# Designing a minibinder against an Aha1-like domain

A tyrosine on a strand near the N-terminus is the most distinctive residue of this site, offering an aromatic ring in a surface of strands, helices and loops. It belongs to the target, the Activator of Hsp90 ATPase homologue 1/2-like C-terminal domain-containing protein from Pseudomonadota.

Target sequence: MATLYHQLMINAPAAKVFQALSTIEGIGSWWDTPKAGEHEQLAAWLFEPGAGHDVLIMAVDESVPNSRILWRCVSEHEQSSPASAWFGTGIVFELAANADKTMLEFRHAGWDESNRYLGFCNFQWAMSLKALKDYCERR

Starting minibinder, 65 residues: GERYFYTIVFQILNNPEDLQKQEEFIDFLDSFFEKKGLPHDILVVRVEYDDGSIDVEIIIEVEDL

Folding the sequences together gives this model.
């Protein structure tokens, strides 16, 4: 198995970064805009691609204010979709305050290392996390 | 200002010595551009495998003032 890892410094307080990762408006500002839902009594984010395609469902296994968020993919997708690689994987956001800045450590764990979308998804994470940084630094 | 990107790609093993050396190298890069007075961002990208290998990519964005 493989884990995708990204580390970047965000020139914003941890509370601002946490809000960007934990609210509909926040997530939608750097990634796709979710709807709030539930999976097996856990809070979940629902990402709808439209046109009858399957919903990406990310259960929120952990949410520790200003510190840590854990998402788990609980939805299955067609193999032609890049999201098909995500079922059973976990995404971790770890925030460490460093004065008025935040060190973000990101992990997407549980990948099949032979999956053809591994490299594409890793590239997309780099772009999305840069957008997160840019969003947090504008406000 | 113009933006420049530097990419450094290497592999390490998942052990304390290699992880520490990677951390020290990132600190060196940060200090290098800071001493030059150049605005910069350092992004650390890794793929960590079960066999204990880690592919590392360090991306440095530098703004020419």
């Amino acid at each position: 198995m493989a884990t995708l890892y990204h580390q970047l410094m965000i020139n914003a307080p941890a509370a601002k970064v946490f809000q960007a990762l934990s609210t509909i408006e926040g997530i939608g500002s750097w990634w796709d805009t979710p709807k709030a839902g539930e999976h097996e009594q856990l809070a979940a984010w629902l990402f709808e691609p439209g046109a009858g395609h399957d919903v990406l469902i990310m259960a929120v296994d952990e949410s520790v204010p200003n510190s840590r968020i854990l998402w788990r993919c609980v939805s299955e997708h067609e193999q032609s979709s890049p999201a098909s690689a995500w079922f059973g994987t976990g995404i971790v956001f770890e925030l460490a305050a460093n004065a008025d800045k935040t060190m973000l450590e990101f992990r997407h764990a549980g990948w099949d290392e032979s999956n053809r979308y591994l490299g594409f998804c890793n590239f997309q994470w780099a772009m999305s996390l840069k957008a997160l940084k840019d969003y947090c630094e504008r406000r | 200002g113009e933006r420049y990107f530097y990419t450094i790609v290497f592999q390490i093993l998942n052990n304390p010595e290699d992880l520490q050396k990677q951390e020290e190298f990132i600190d060196f890069l940060d200090s290098f551009f800071e001493k030059k007075g150049l605005p910069h961002d350092i992004l650390v990208v890794r793929v960590e495998y079960d066999d204990g290998s880690i592919d590392v990519e360090i991306i440095i964005e530098v703004e020419d003032l």

All structures and effects on binding are computed rather than measured, so they may be mistaken. Each design is compared with the parent, the best design so far, and edits always refer to the binder.

## The binder's second strand

What does p.Leu43Val do in the second strand?

Prediction: The design ranks about the same, and the start remains the parent. The start has no reliable bound arrangement to compare with, and the shorter valine only grazes target Gln7 and Leu8.

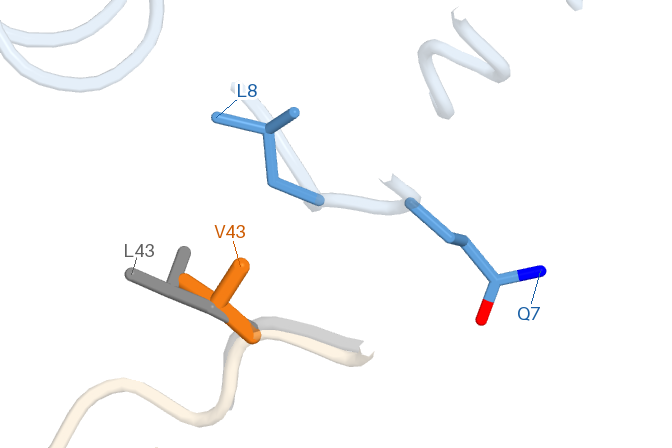
The p.Leu43Val edit with target Gln7 and Leu8, showing the old side chain in gray, the new one in orange and target residues in blue. Each close-up shows one of several predicted models, with close polar atoms joined by dashes; a bond that most other predictions lack is treated as absent in the text.

How does p.Val47Ile fare, further along the strand?

Prediction: It ranks better and becomes the parent. The binder now has a defined placement, with Ile47 resting against target Leu4 and Asn122. Isoleucine keeps valine's strand-friendly branching, and its extra carbon may fill space between the target's strand and helix.

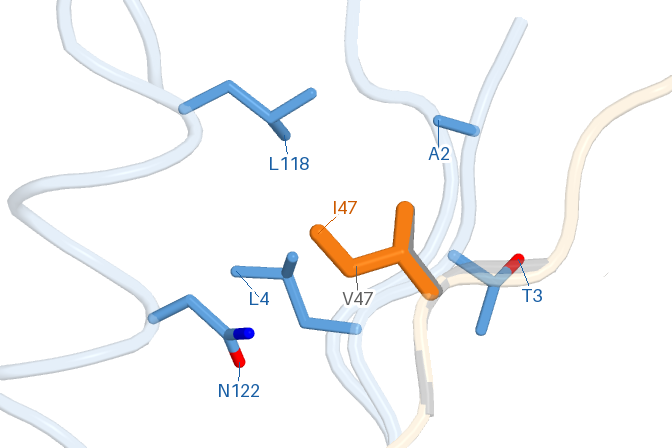
The p.Val47Ile edit with target Leu4, Leu118 and Asn122.

What follows from reversing a charge with p.Arg46Asp?

Prediction: Predicted binding is reduced. The parent's Arg46 forms a backbone hydrogen bond with target Tyr5 and lies against that residue, close to the like-charged target Arg107. Aspartate might seem a better neighbor for Arg107, yet the binder loses its reliable placement, so charge alone does not explain this position.

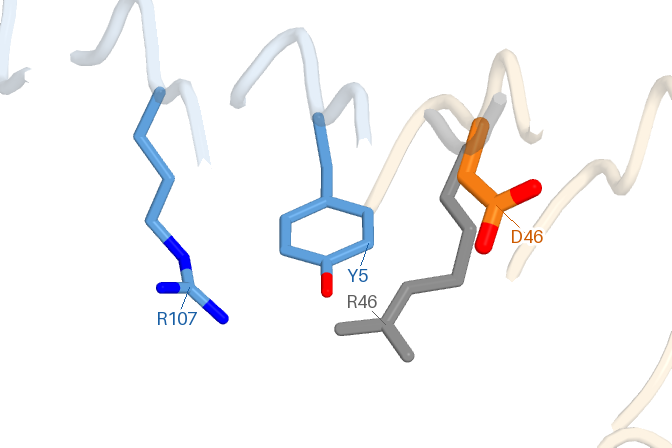
The p.Arg46Asp edit with target Tyr5 and Arg107.

What happens when p.Tyr49Glu trades a ring for an acid?

Prediction: The design ranks far worse. Binder Tyr49 sits against target Ala2 and Glu113, whereas the variant yields no dependable complex. Losing the ring's surface and bringing a negative charge toward Glu113 could both contribute.

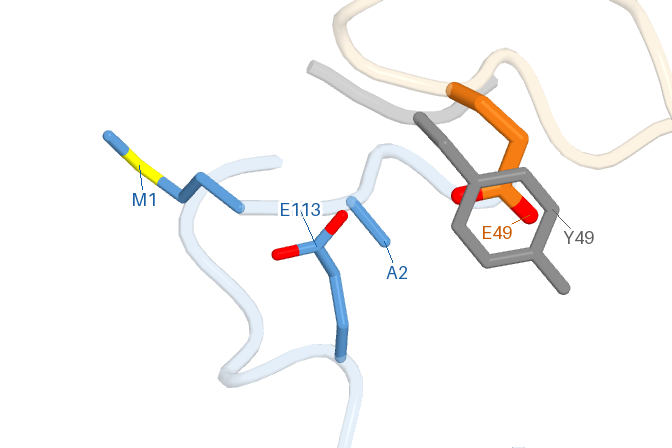
The p.Tyr49Glu edit with target Met1, Ala2 and Glu113.

How does the strand respond to p.Glu48Arg?

Prediction: The edit is expected to reduce affinity greatly. Binder Glu48 pairs its backbone with target Thr3, and with arginine the docking becomes uncertain. Arginine could make the same backbone bond, so that contact does not explain the loss.

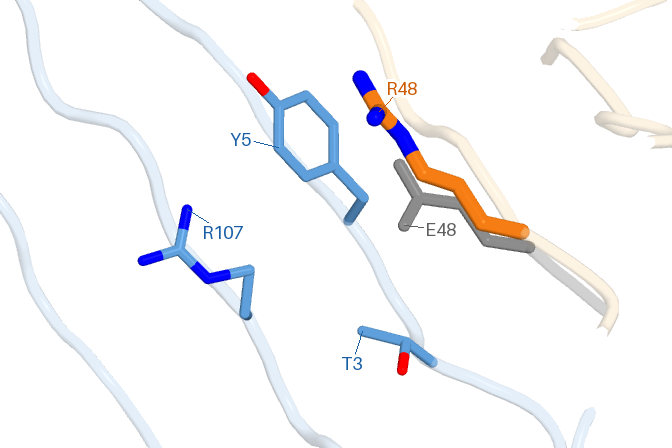
The p.Glu48Arg edit with target Thr3, Tyr5 and Arg107.

What about a long, uncharged side chain, from p.Arg46Met?

Prediction: This design ranks far worse. Methionine removes the like charge near target Arg107, but the parent's pairing with target Tyr5 gives way to an unsettled complex. Length and flexibility apparently cannot stand in for arginine.

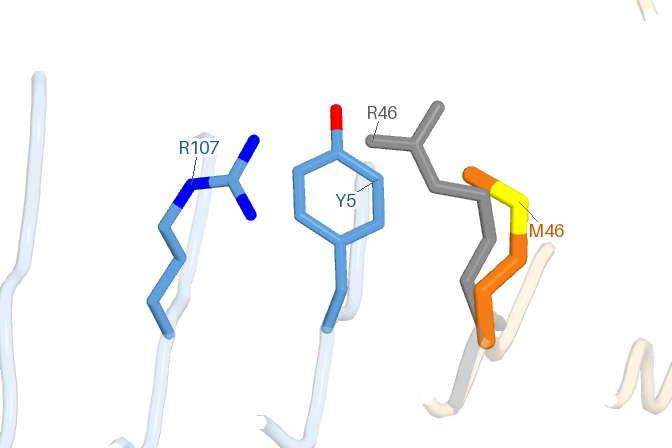
The p.Arg46Met edit with target Tyr5 and Arg107.

What does a short, branched residue do there, in p.Arg46Val?

Prediction: Predicted binding is sharply reduced. Valine generally suits strands, but this binder cannot be placed with confidence. It may be unable to reproduce arginine's contact with target Tyr5.

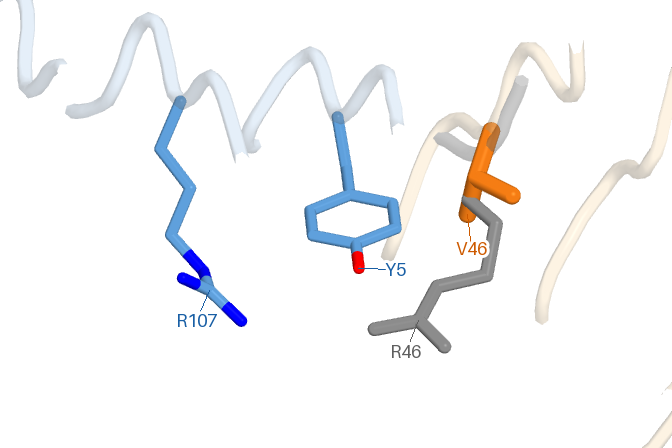
The p.Arg46Val edit with target Tyr5 and Arg107.

How do p.Arg46Tyr and p.Glu48Tyr fare together?

Prediction: The pair ranks far worse. The original residues pair with target Tyr5 and Thr3, while the version with two rings has no trustworthy bound structure. This design cannot separate the effects of the edits.

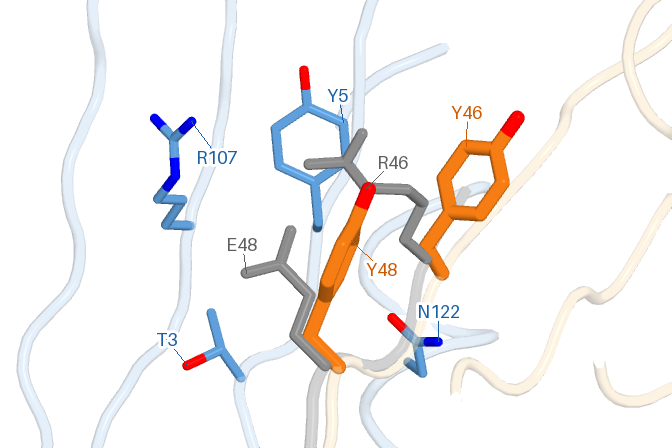
The p.Arg46Tyr and p.Glu48Tyr edits with target Thr3, Tyr5, Arg107 and Asn122.

What comes of enlarging a side chain with p.Ile47Phe?

Prediction: A large drop in affinity is expected. Binder Ile47 fits against target Leu4 and Asn122, but phenylalanine leaves the binding mode unresolved. Since valine also ranks below isoleucine, this space probably selects for a particular size and shape.

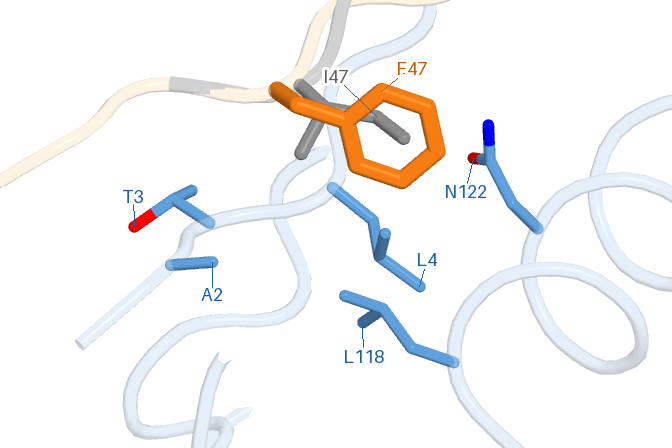
The p.Ile47Phe edit with target Leu4, Leu118 and Asn122.

What if p.Arg46Val is combined with p.Ile47Met?

Prediction: The design ranks far worse, so the parent still carries only p.Val47Ile. No reliable arrangement replaces the contacts with target Tyr5, Leu4 and Asn122. The valine edit is already very costly alone, which leaves methionine's effect unknown.

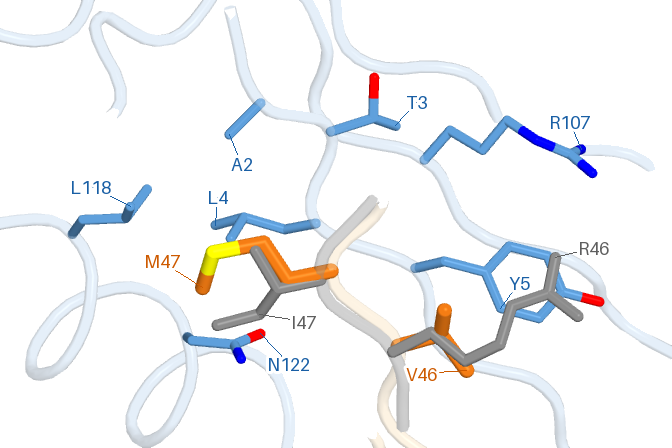
The p.Arg46Val and p.Ile47Met edits with target Leu4, Tyr5, Arg107 and Asn122.

## The binder's first helix

What does p.Asp30Tyr do in the helix?

Prediction: It ranks far better and is carried forward. Binder Asp30 has no lasting contact with the target, whereas Tyr30 nestles against target Met9 and Met103. Methionines are good partners for aromatic rings, so this likely adds an anchor away from the paired strands. The gain comes even though binder Ile47 loses contact with target Asn122.

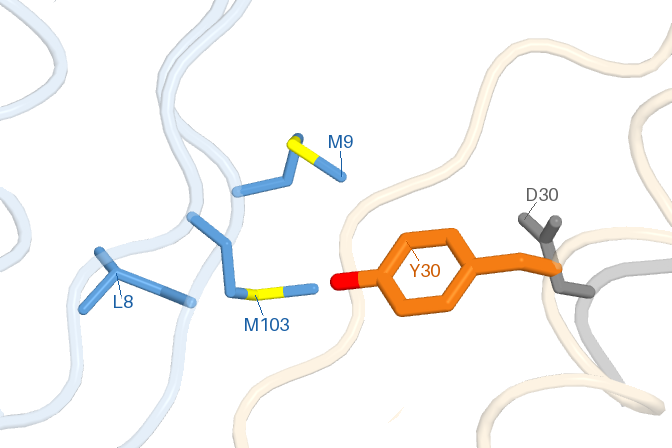
The p.Asp30Tyr edit with target Leu8, Met9 and Met103.

## Side chains along the paired strands

How does this parent respond to p.Tyr49Leu?

Prediction: Predicted binding is reduced. Where the tyrosine leans on target Ala2 and Glu113, leucine only brushes them and target Met1. A smaller hydrophobic group seems to lack the ring's reach.

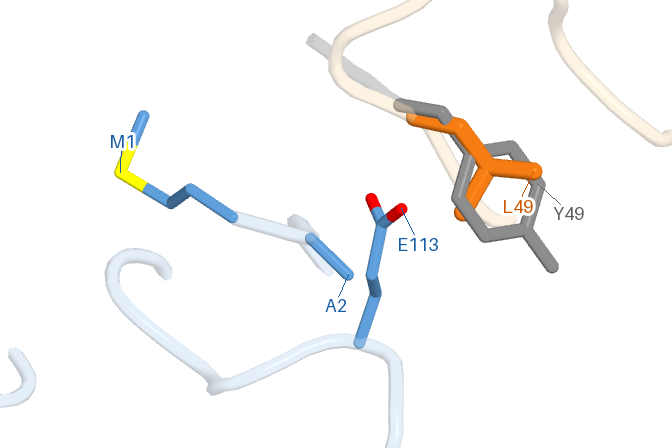
The p.Tyr49Leu edit with target Met1, Ala2 and Glu113.

What does p.Arg46Tyr do as a single edit?

Prediction: It ranks far worse. The parent's backbone bond and packing with target Tyr5 give way to an uncertain complex, even with binder Tyr30 present. Offering the target's tyrosine another ring is evidently not enough.

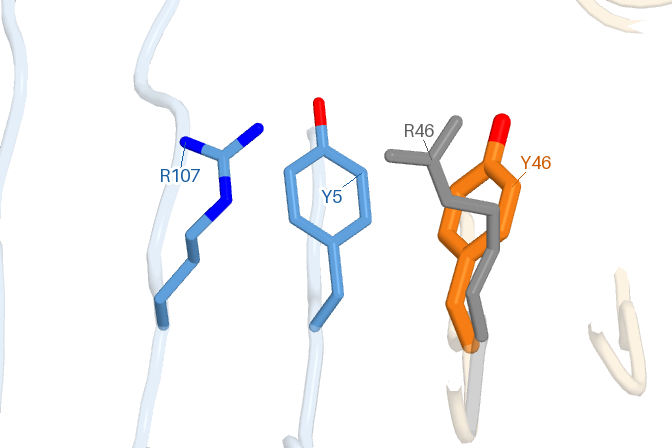
The p.Arg46Tyr edit with target Tyr5 and Arg107.

What happens when p.Leu43Arg and p.Tyr49Lys add positive charges?

Prediction: Together they are expected to reduce affinity greatly. Binder Leu43 fits against target Leu8 and Ala126, while arginine merely skims these and nearby target residues, including Lys130. The new lysine gives up tyrosine's packing with target Ala2 and Glu113 for faint contact with target Met1 and Glu113. Lost packing at either position could be responsible.

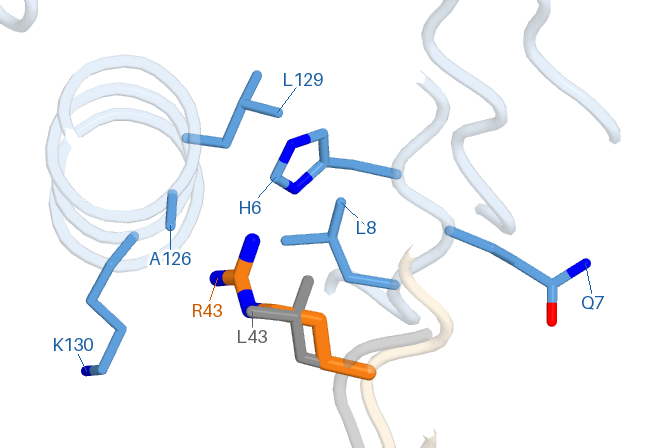
The p.Leu43Arg edit with target Leu8, Ala126, Leu129 and Lys130.

How does a small polar residue fare, in p.Val45Ser?

Prediction: Predicted binding is improved, and this design becomes the parent. Valine simply rests against target His6, while serine forms a hydrogen bond to it. Binder Ile47 also regains contact with target Asn122. Histidine can donate or accept hydrogen bonds, which may be why a hydroxyl suits this spot.

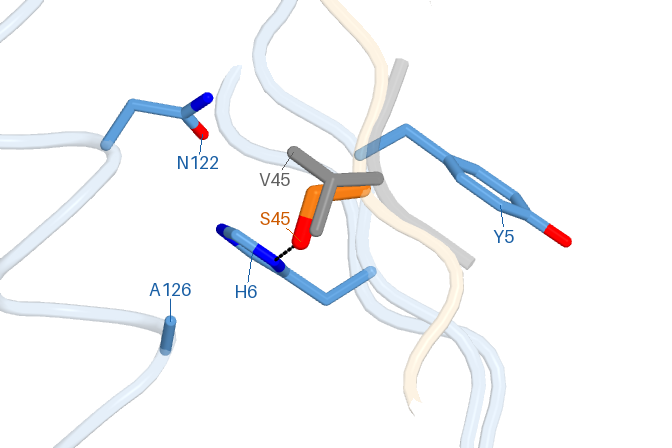
The p.Val45Ser edit with target Tyr5, His6, Asn122 and Ala126.

## The strand pair and its surroundings

What do p.Ile26Val in the helix and p.Asp50Gly in a loop do together?

Prediction: They are expected to enhance affinity, and both are kept. Binder residue 26 only grazes target Gln7 before and after. Gly50 retains the backbone bond with target Met1, gives up aspartate's additional hydrogen bond and packing there, and gains a hydrogen bond from its backbone to target Glu113. Glycine's flexibility may permit that bond, but neither edit is tested alone.

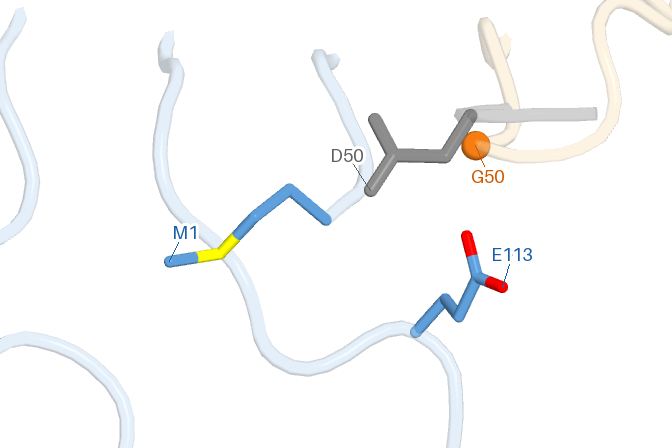
The p.Asp50Gly edit with target Met1 and Glu113.

How does p.Arg46Phe fare in the second strand?

Prediction: The design ranks worse, and arginine stays. Phenylalanine preserves both the backbone bond and the packing with target Tyr5 while removing the like charge near target Arg107. These contacts do not account for the decline.

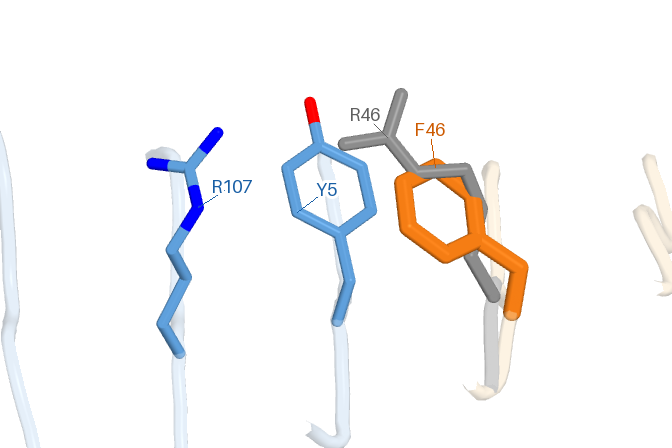
The p.Arg46Phe edit with target Tyr5 and Arg107.

What does p.Glu61Gln do in the third strand?

Prediction: Predicted binding is essentially unchanged, and the parent is retained. Both side chains make only glancing contact with target Lys130, suggesting that this charge matters little.

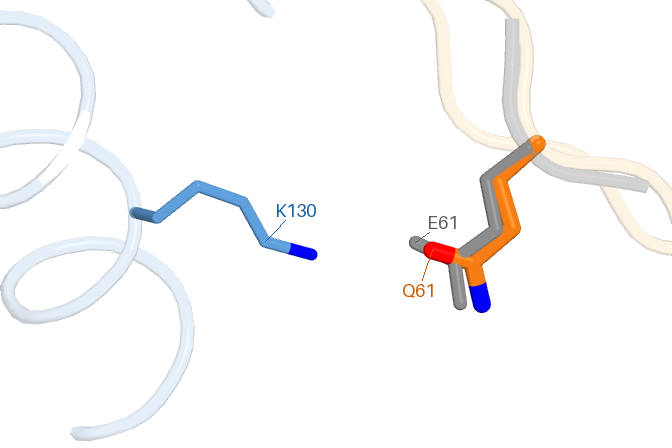
The p.Glu61Gln edit with target Lys130.

## The whole interface

The best design carries p.Ile26Val, p.Asp30Tyr, p.Val45Ser, p.Val47Ile and p.Asp50Gly. It ranks far better than the start, and its interface is predicted with confidence.

Final sequence: GERYFYTIVFQILNNPEDLQKQEEFVDFLYSFFEKKGLPHDILVSRIEYGDGSIDVEIIIEVEDL

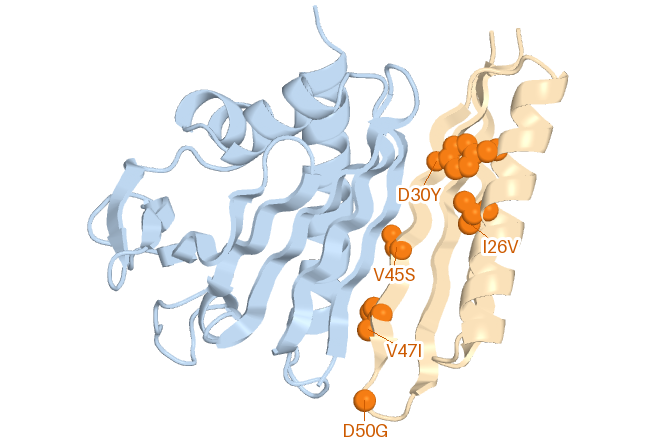
The final complex, with the target in pale blue, the binder in pale orange and side chains that differ from the start as orange spheres.

The predictions favor a binder that pairs a strand with the target's N-terminal segment. Binder Val44, Arg46, Glu48 and Gly50 make backbone hydrogen bonds with target Gln7, Tyr5, Thr3 and Met1, respectively. Binder Asp41, which is never edited, adds a salt bridge to target Lys133.

On that framework, they favor an aromatic ring at binder position 30 against target Met9 and Met103, a small hydrogen-bonding residue at 45 for target His6, and isoleucine at 47 against target Leu4 and Asn122. An aliphatic residue appears to suit binder position 43, beside target Ala126. Glycine at 50 is supported only in combination with valine at 26.

The predictions also favor keeping binder Arg46, Glu48 and Tyr49, although Tyr49 is not among the final design's main contacts. They argue against phenylalanine at 47, arginine at 48, glutamate or leucine at 49, and positive charges at 43 and 49 together. Every tested replacement of binder Arg46 ranks lower, so its closeness to target Arg107 is not by itself a reason to change it.